# Substitutions in a minibinder against a DUF1036 protein

The target was a DUF1036 domain-containing protein from Hyphomicrobiales.

Target sequence: MKQAITPATIGLGLFLASALPASADFRLCNNTASRTSISLAYTDGEIWVSEGWWNLKPGACETLVRGPLAAEFYYVYAMDERGGEWKGKAFMCTRDREFRILGREDCYVRGFDRTGFFEVDTGKEAKNWTVQLTDPAPQKPTP

Starting binder sequence: QKVTITKDGDNATITIERQPYKFSSGDGDDAELLEEFQRLVERYGDEVNWYALAQLLRRLRRRRQ

Predicted structure:
């Protein structure tokens, strides 16, 4: 009975290193040279929610949704300190201050901005999603 | 706008390039607004909500037109 002396918990060291911070998540990383502000939107099929702002320094990441992704689609919008945008065609309500807004209809009448979010289809192919915000590559001079 | 998706097992990464900046340094009104914006960034740097500042610049720009 040689296995009796093998503590089956020898994998403990490995799990200590992997224990903890982010499990299954929707994360966003600011892989740019500028500070950015980010907002997130999603729906459960009945109610739309938009939330902001996460403020990220260059190189920083943030987990926007922790744990198993309940929605198939997540929507992101970002603007950097120079007024540049990461946006798309899915319109949601936002405002200039921290917010959590229910519904995406009648944004202007409700005193909000109407802002185009980029749609991320998380589908069923991957459990962990990372959005990387980047600056465009410098354009090479042509002869 | 360039968008790239990379998948590796249970992990997916979507990379989104910033859209081109819309402010021009050659426009006198834009130059004044950019200068004011830079002073606010220098004064309030880490305390600034960048979305709020960018929206302020857009509103000021629209009023000048």

Nothing was measured experimentally; all structures and effects on binding were computed.

## F23→S/D46→E/R59→M

In the starting binder, the first parent, loop residues F23 and D46 only grazed the target, while R59 in helix 2 formed a salt bridge with target D96. Replacing all three was expected to reduce affinity. The binder shifted, S23 and E46 made no lasting contact, and M59 lay against target Y108. Losing the charge pair may have contributed.

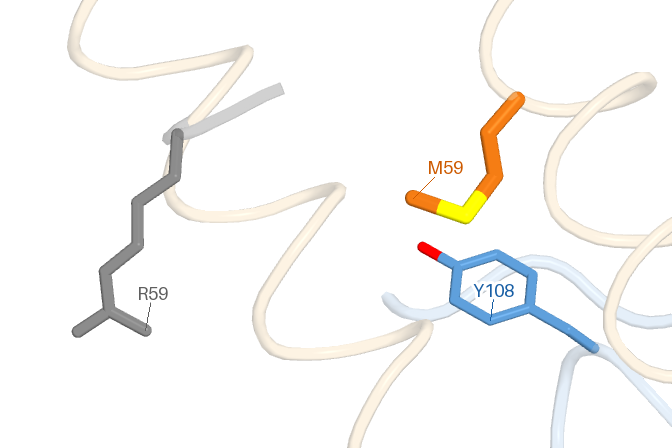
R59→M near target Y108, with the old binder overlaid on the new pose (old side chain gray, new orange, target residues blue). Throughout, dashed lines are the polar contacts of just the one model drawn; the text follows the consensus of the predictions, so the two can differ.

## G45→W

Binder loop residue G45 lightly touched target R35. Tryptophan here was expected to leave affinity essentially unchanged. It rested against target R35, N55 and K57, suggesting that covering this polar patch offered little.

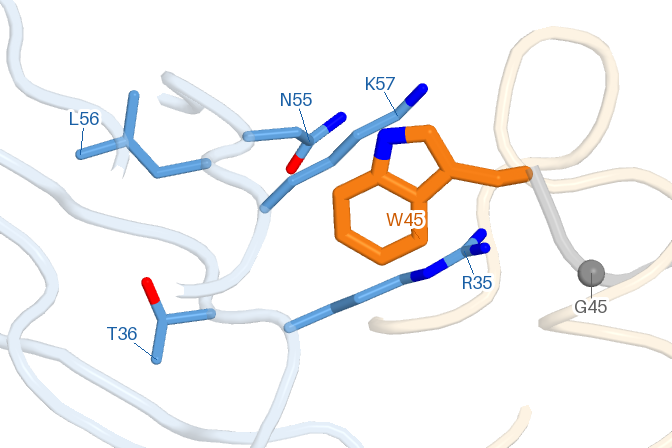
G45→W beside target R35, N55 and K57.

## W50→A/Y51→F

In binder helix 2, W50 lay against target R35, T36 and E81, while Y51 contacted target W53, Y77, M79, R95 and D96 and hydrogen-bonded to D113. No appreciable change in affinity was predicted for the double substitution. A50 still touched target R35 and T36, and F51 kept W53 and D96, so neither the indole nor the hydroxyl appeared essential in this parent.

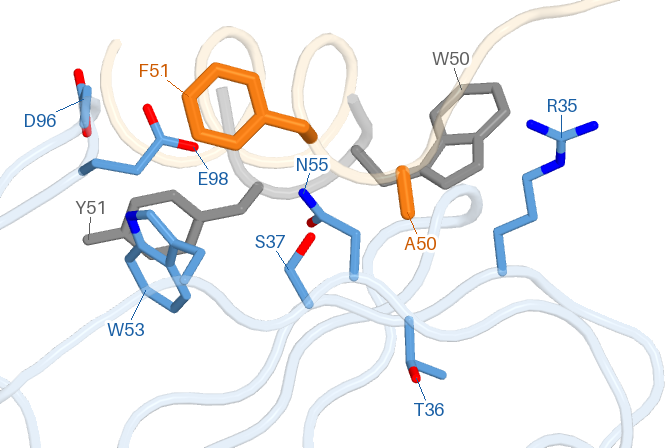
W50→A/Y51→F near target R35, T36, W53 and D96, with the old binder overlaid.

## I16→L/A54→R

I16 in binder strand 2 packed against target W86, F118 and V131, and A54 in helix 2 touched target M79. This variant was expected to enhance affinity and became the parent. L16 preserved the backbone pairing with target Q132 and T134. R54 reached target W53 and hydrogen-bonded to S37 and the D96 backbone. Its long, polar-tipped side chain plausibly helped, although the substitutions were not introduced separately.

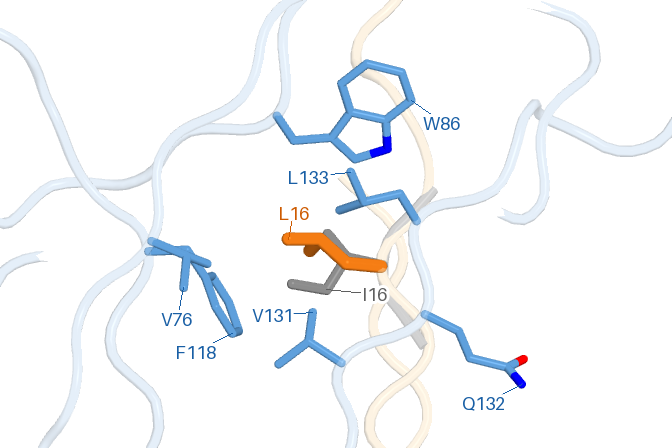
I16→L among target W86, F118 and V131.

## E17→Y/V41→Q/L53→F

E17 in binder strand 2 skimmed target W86, T134 and P136, while the helical residues V41 and L53 both touched target E81. Together, the substitutions were expected to reduce affinity. Y17 settled against target T134 and P136, but the pose moved and neither Q41 nor F53 held a contact. Lost packing around target E81 may have outweighed the gain.

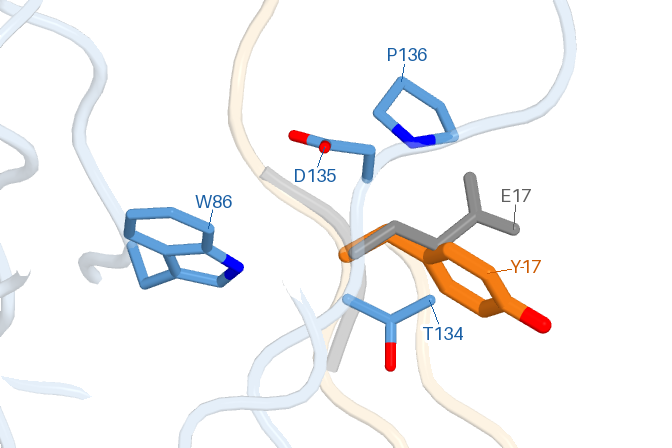
E17→Y beside target W86, T134 and P136.

## V41→W

V41 in binder helix 1, which contacted target E81, was next replaced alone. Tryptophan was expected to reduce affinity. It added a hydrogen bond to target E81 and packing against R35, so the contacts did not explain the result.

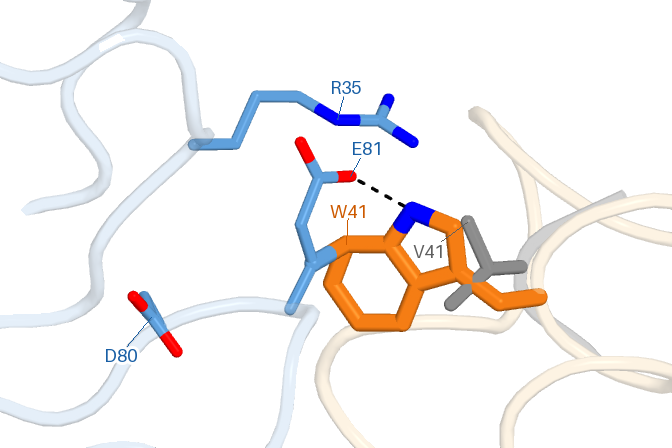
V41→W near target R35, D80 and E81.

## L57→A/R58→V

In the parent's helix 2, L57 packed against target M79 and E85, and R58 formed salt bridges with target D96 and D113. Shortening both was expected to reduce affinity. Neither replacement steadily reached the target, so the cost probably reflected lost packing, lost charge pairing or both.

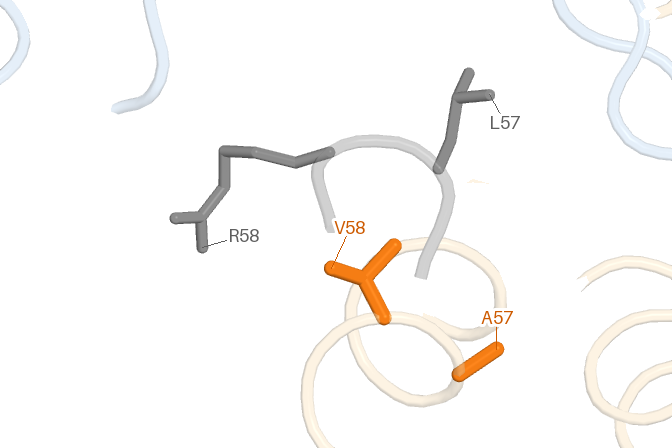
L57→A/R58→V with the old binder overlaid and no target residue near enough to draw.

## R54→M/Q55→L

Binder R54 hydrogen-bonded to target S37 and the D96 backbone, whereas its neighbour Q55 only brushed D96. The nonpolar pair was expected to reduce affinity. M54 turned to target D80 and E81, and L55 took over the packing against W53, M79 and D96. Neither replaced the arginine's hydrogen bonds, a possible source of the loss.

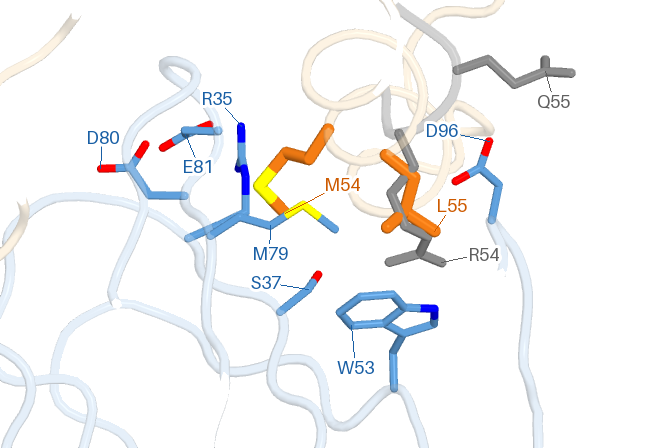
R54→M/Q55→L near target W53, M79, E81 and D96, with the old binder overlaid.

## R54→I

This variant changed only binder R54, which also packed against target W53, M79 and D96. It was expected to reduce affinity greatly. I54 touched target M79 and G83, the binder shifted, and its Y21 lost a hydrogen bond to target D80. As with methionine, nonpolar packing seemed a poor substitute for arginine's reach and hydrogen bonding.

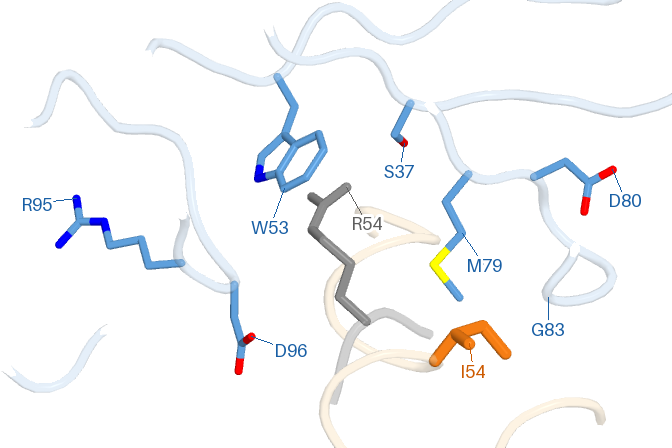
R54→I among target S37, W53, M79, G83 and D96.

## W50→F

In the parent, W50 spanned target R35–S37, N55 and M79–E81. Phenylalanine was expected to enhance affinity and was carried forward. F50 retained most of that packing, and its backbone hydrogen-bonded to target S37, which binder R54 released. Binder D46 gained a salt bridge with target R35, and binder N49 engaged target W53 and D96. The smaller ring may have let the adjoining loop seat more closely.

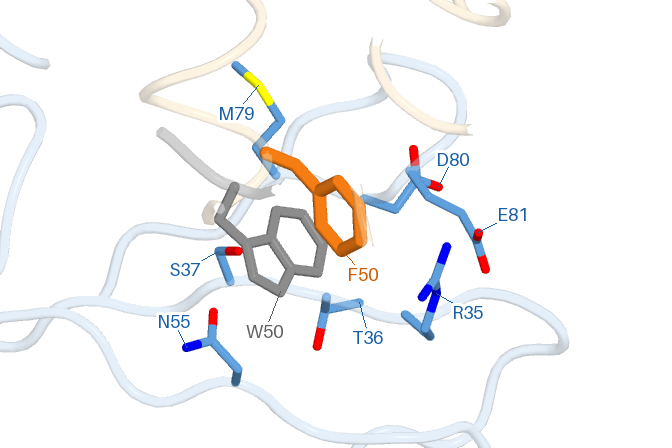
W50→F among target R35, S37, M79 and E81.

## F50→N/Y51→T

Binder F50 covered target R35, T36 and M79–E81, while Y51 packed against target W53 and Y77 and hydrogen-bonded to T94 and D113. Exchanging both for small polar residues was expected to reduce affinity sharply. In the altered pose, N50 touched only target N55 and T51 only target R97, and binder F37 lost its packing. Removing both rings probably unseated the helices.

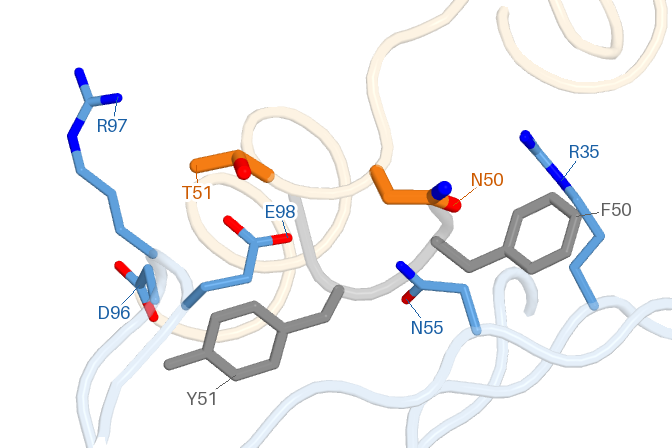
F50→N/Y51→T near target N55, D96 and R97, with the old binder overlaid.

## N11→D/A12→P/R18→Q

N11 and A12 in binder strand 2 hydrogen-bonded to target N128, and loop residue R18 formed salt bridges with target D80 and D135. Affinity was expected to remain about the same. P12, lacking an amide hydrogen, lost the backbone bond to target N128 but kept that to T130. Q18 hydrogen-bonded to target D80 and preserved the packing, suggesting that the charge was dispensable here.

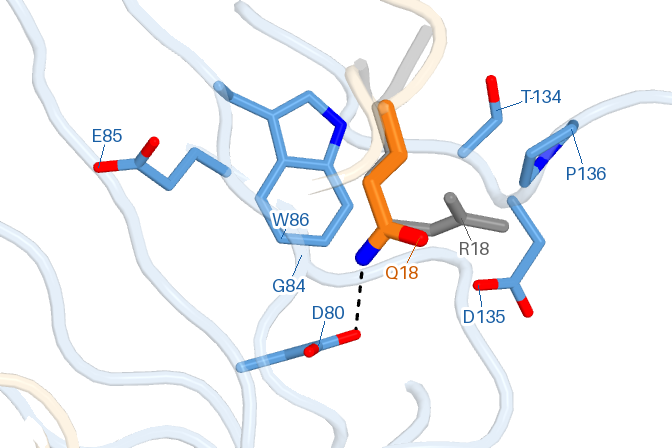
R18→Q among target D80, W86, D135 and P136.

## L16→M/Y51→Q

Binder L16 touched target W86 and F118, and binder Y51 occupied the site lined by target W53, Y77 and D113. The variant was expected to reduce affinity. M16 kept the leucine's contacts and added target V131, whereas Q51 left Y77 and D113 for target S37 and M79. Loss of the ring was the likelier cause, though it was not isolated.

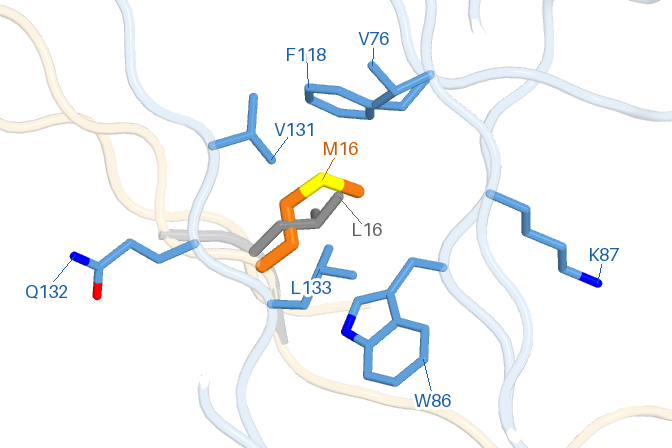
L16→M among target W86, F118 and V131.

## N11→D/I14→V/F37→Y

In binder strand 2, N11 hydrogen-bonded to target N128 and I14 contacted target V120 and W129; F37 in helix 1 lay over target E81–G83. The combination was expected to enhance affinity, making it the new parent. D11 still bonded to target N128, V14 packed against target F118 and W129, and Y37 hydrogen-bonded to the target D80 backbone. The added hydroxyl or the repacked strand could have been responsible.

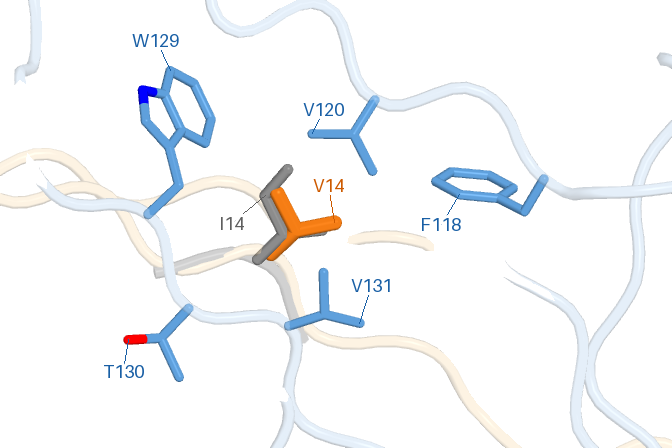
I14→V among target F118, V120 and W129.

## E17→V/R18→Y/F50→R

Binder E17 touched target P136, R18 paired with target D80 and D135, and F50 bridged target R35–S37 and M79–E81. These substitutions were expected to reduce affinity substantially. V17 kept its contact and Y18 hydrogen-bonded to target D80, but R50 touched only target N55. Because the R18 salt bridges had earlier appeared dispensable, vacating the F50 site was the more plausible cause.

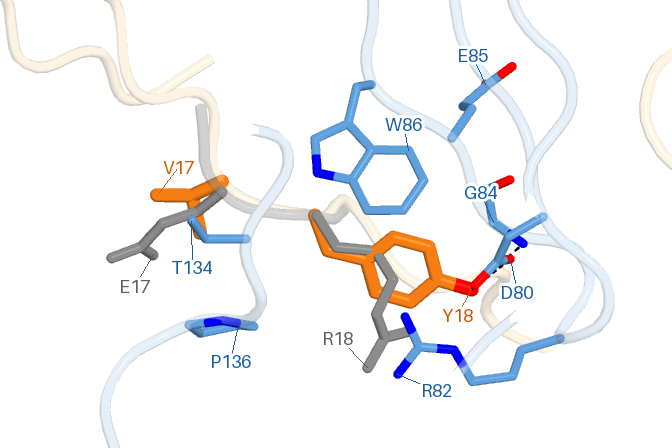
E17→V/R18→Y near target D80, R82, W86 and P136.

## P20→E

Binder loop residue P20 made only glancing contact with target G83 and G84. Glutamate was predicted to be roughly neutral for affinity. It remained just as peripheral, which probably explained the tolerance.

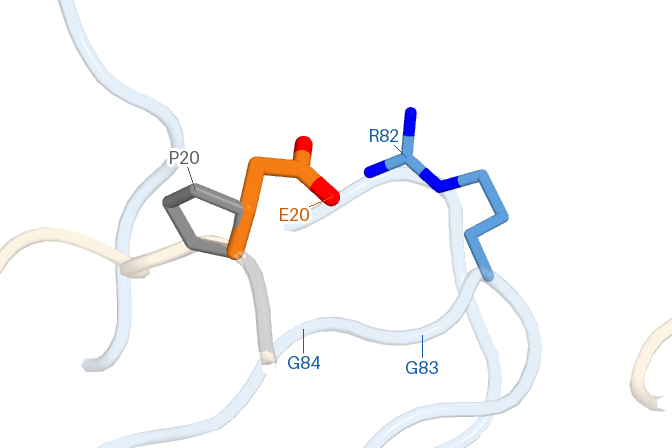
P20→E beside target R82, G83 and G84.

## Q1→E/E17→D/N49→D

Binder Q1 hydrogen-bonded to the target K87 backbone, E17 touched target P136, and N49, just before helix 2, contacted target W53 and the D96 backbone. A large reduction in affinity was expected. D17 gained a hydrogen bond to target T134, but E1 and D49 disengaged. Unlike amides, carboxylates cannot donate hydrogen bonds to backbone carbonyls, and target D96 may also have repelled D49.

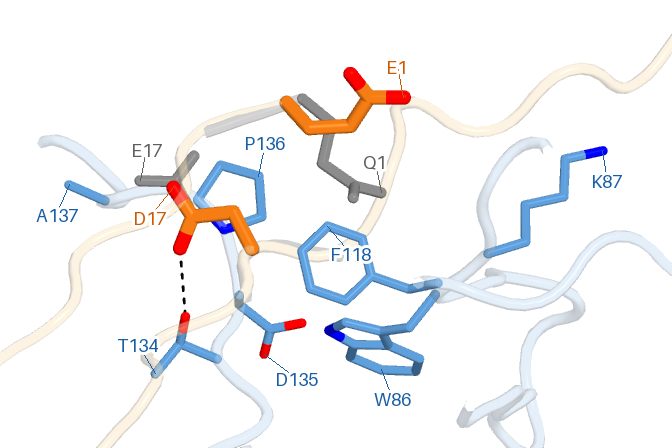
Q1→E/E17→D near target K87, T134 and P136.

## A12→G/N49→S/Y51→W

Binder A12 packed against target W129, N49 engaged target W53 and D96, and Y51 hydrogen-bonded to target T94 and D113. Changing all three was expected to reduce affinity markedly. S49 preserved its contacts, but G12 lost its packing, and W51 stayed in the site without the bond to target T94. A more flexible strand or an oversized ring might have contributed, although the contact changes were modest for so large an effect.

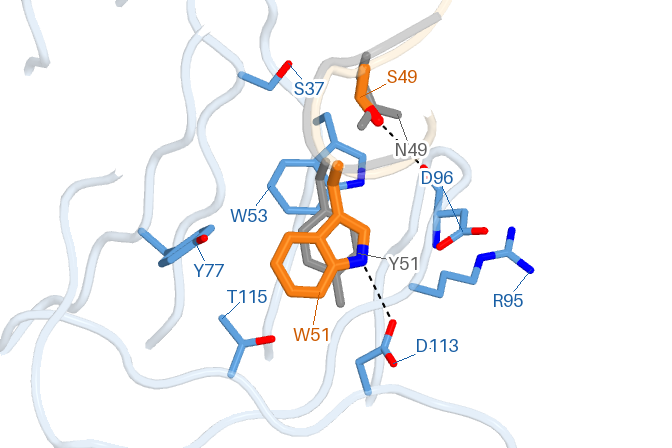
N49→S/Y51→W among target W53, Y77, D96 and D113.

## K7→R

K7 in binder strand 1 formed a salt bridge with target E125. With arginine, expected affinity was little changed, and the parent was retained. The bridge persisted, suggesting that either cation served.

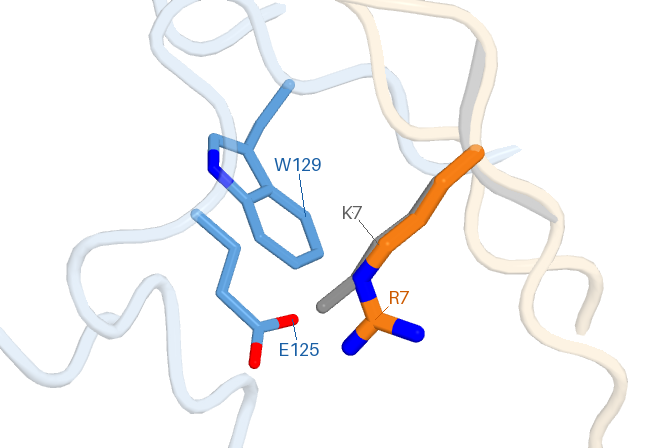
K7→R beside target E125 and W129.

## Final design: N11→D/I14→V/I16→L/F37→Y/W50→F/A54→R

The best design had a confidently modelled interface, and its substitutions together were expected to enhance affinity greatly over the starting binder.

Final binder sequence: QKVTITKDGDDATVTLERQPYKFSSGDGDDAELLEEYQRLVERYGDEVNFYALRQLLRRLRRRRQ

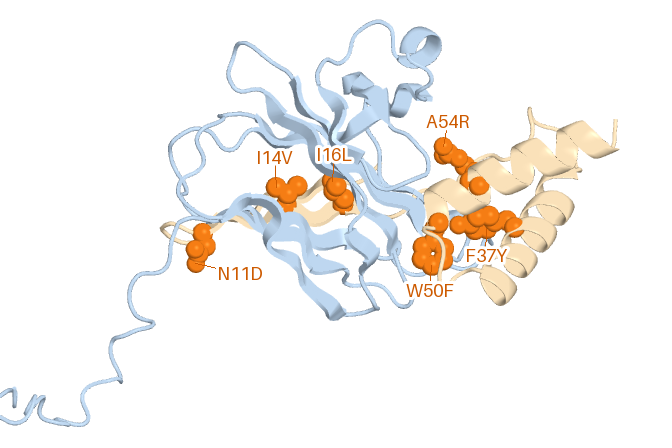
The final complex, with the target pale blue, the binder pale orange and side chains differing from the start as orange spheres.

## What the predictions favored

The predictions favored a binder strand, residues 10–18, paired through its backbone with target N128–T134. Its nonpolar side chains, A12, V14 and L16, covered target W129, F118 and V131.

A second contact region centred on helix 2. Phenylalanine was preferred to tryptophan at binder position 50, between target R35–S37 and M79–E81. Tyrosine suited position 51, offering a ring to target W53 and Y77 and a hydroxyl to T94 and D113. Position 54 favored arginine, which in the final design lay against target M79 and hydrogen-bonded to Y77. Binder Y37 and N49 bonded to the target backbone and R59 paired with target D96, although these were varied only in combinations.

The single substitutions to avoid were isoleucine at binder position 54 and tryptophan at 41. Combined variants also argued, less directly, against polar residues at 50, nonaromatic residues at 51, acidic residues at 1 and 49, shortening 57 and 58, and A12→G/N49→S/Y51→W. Positions 7, 20 and 45 tolerated the substitutions tried, and added contacts alone did not reliably enhance predicted affinity.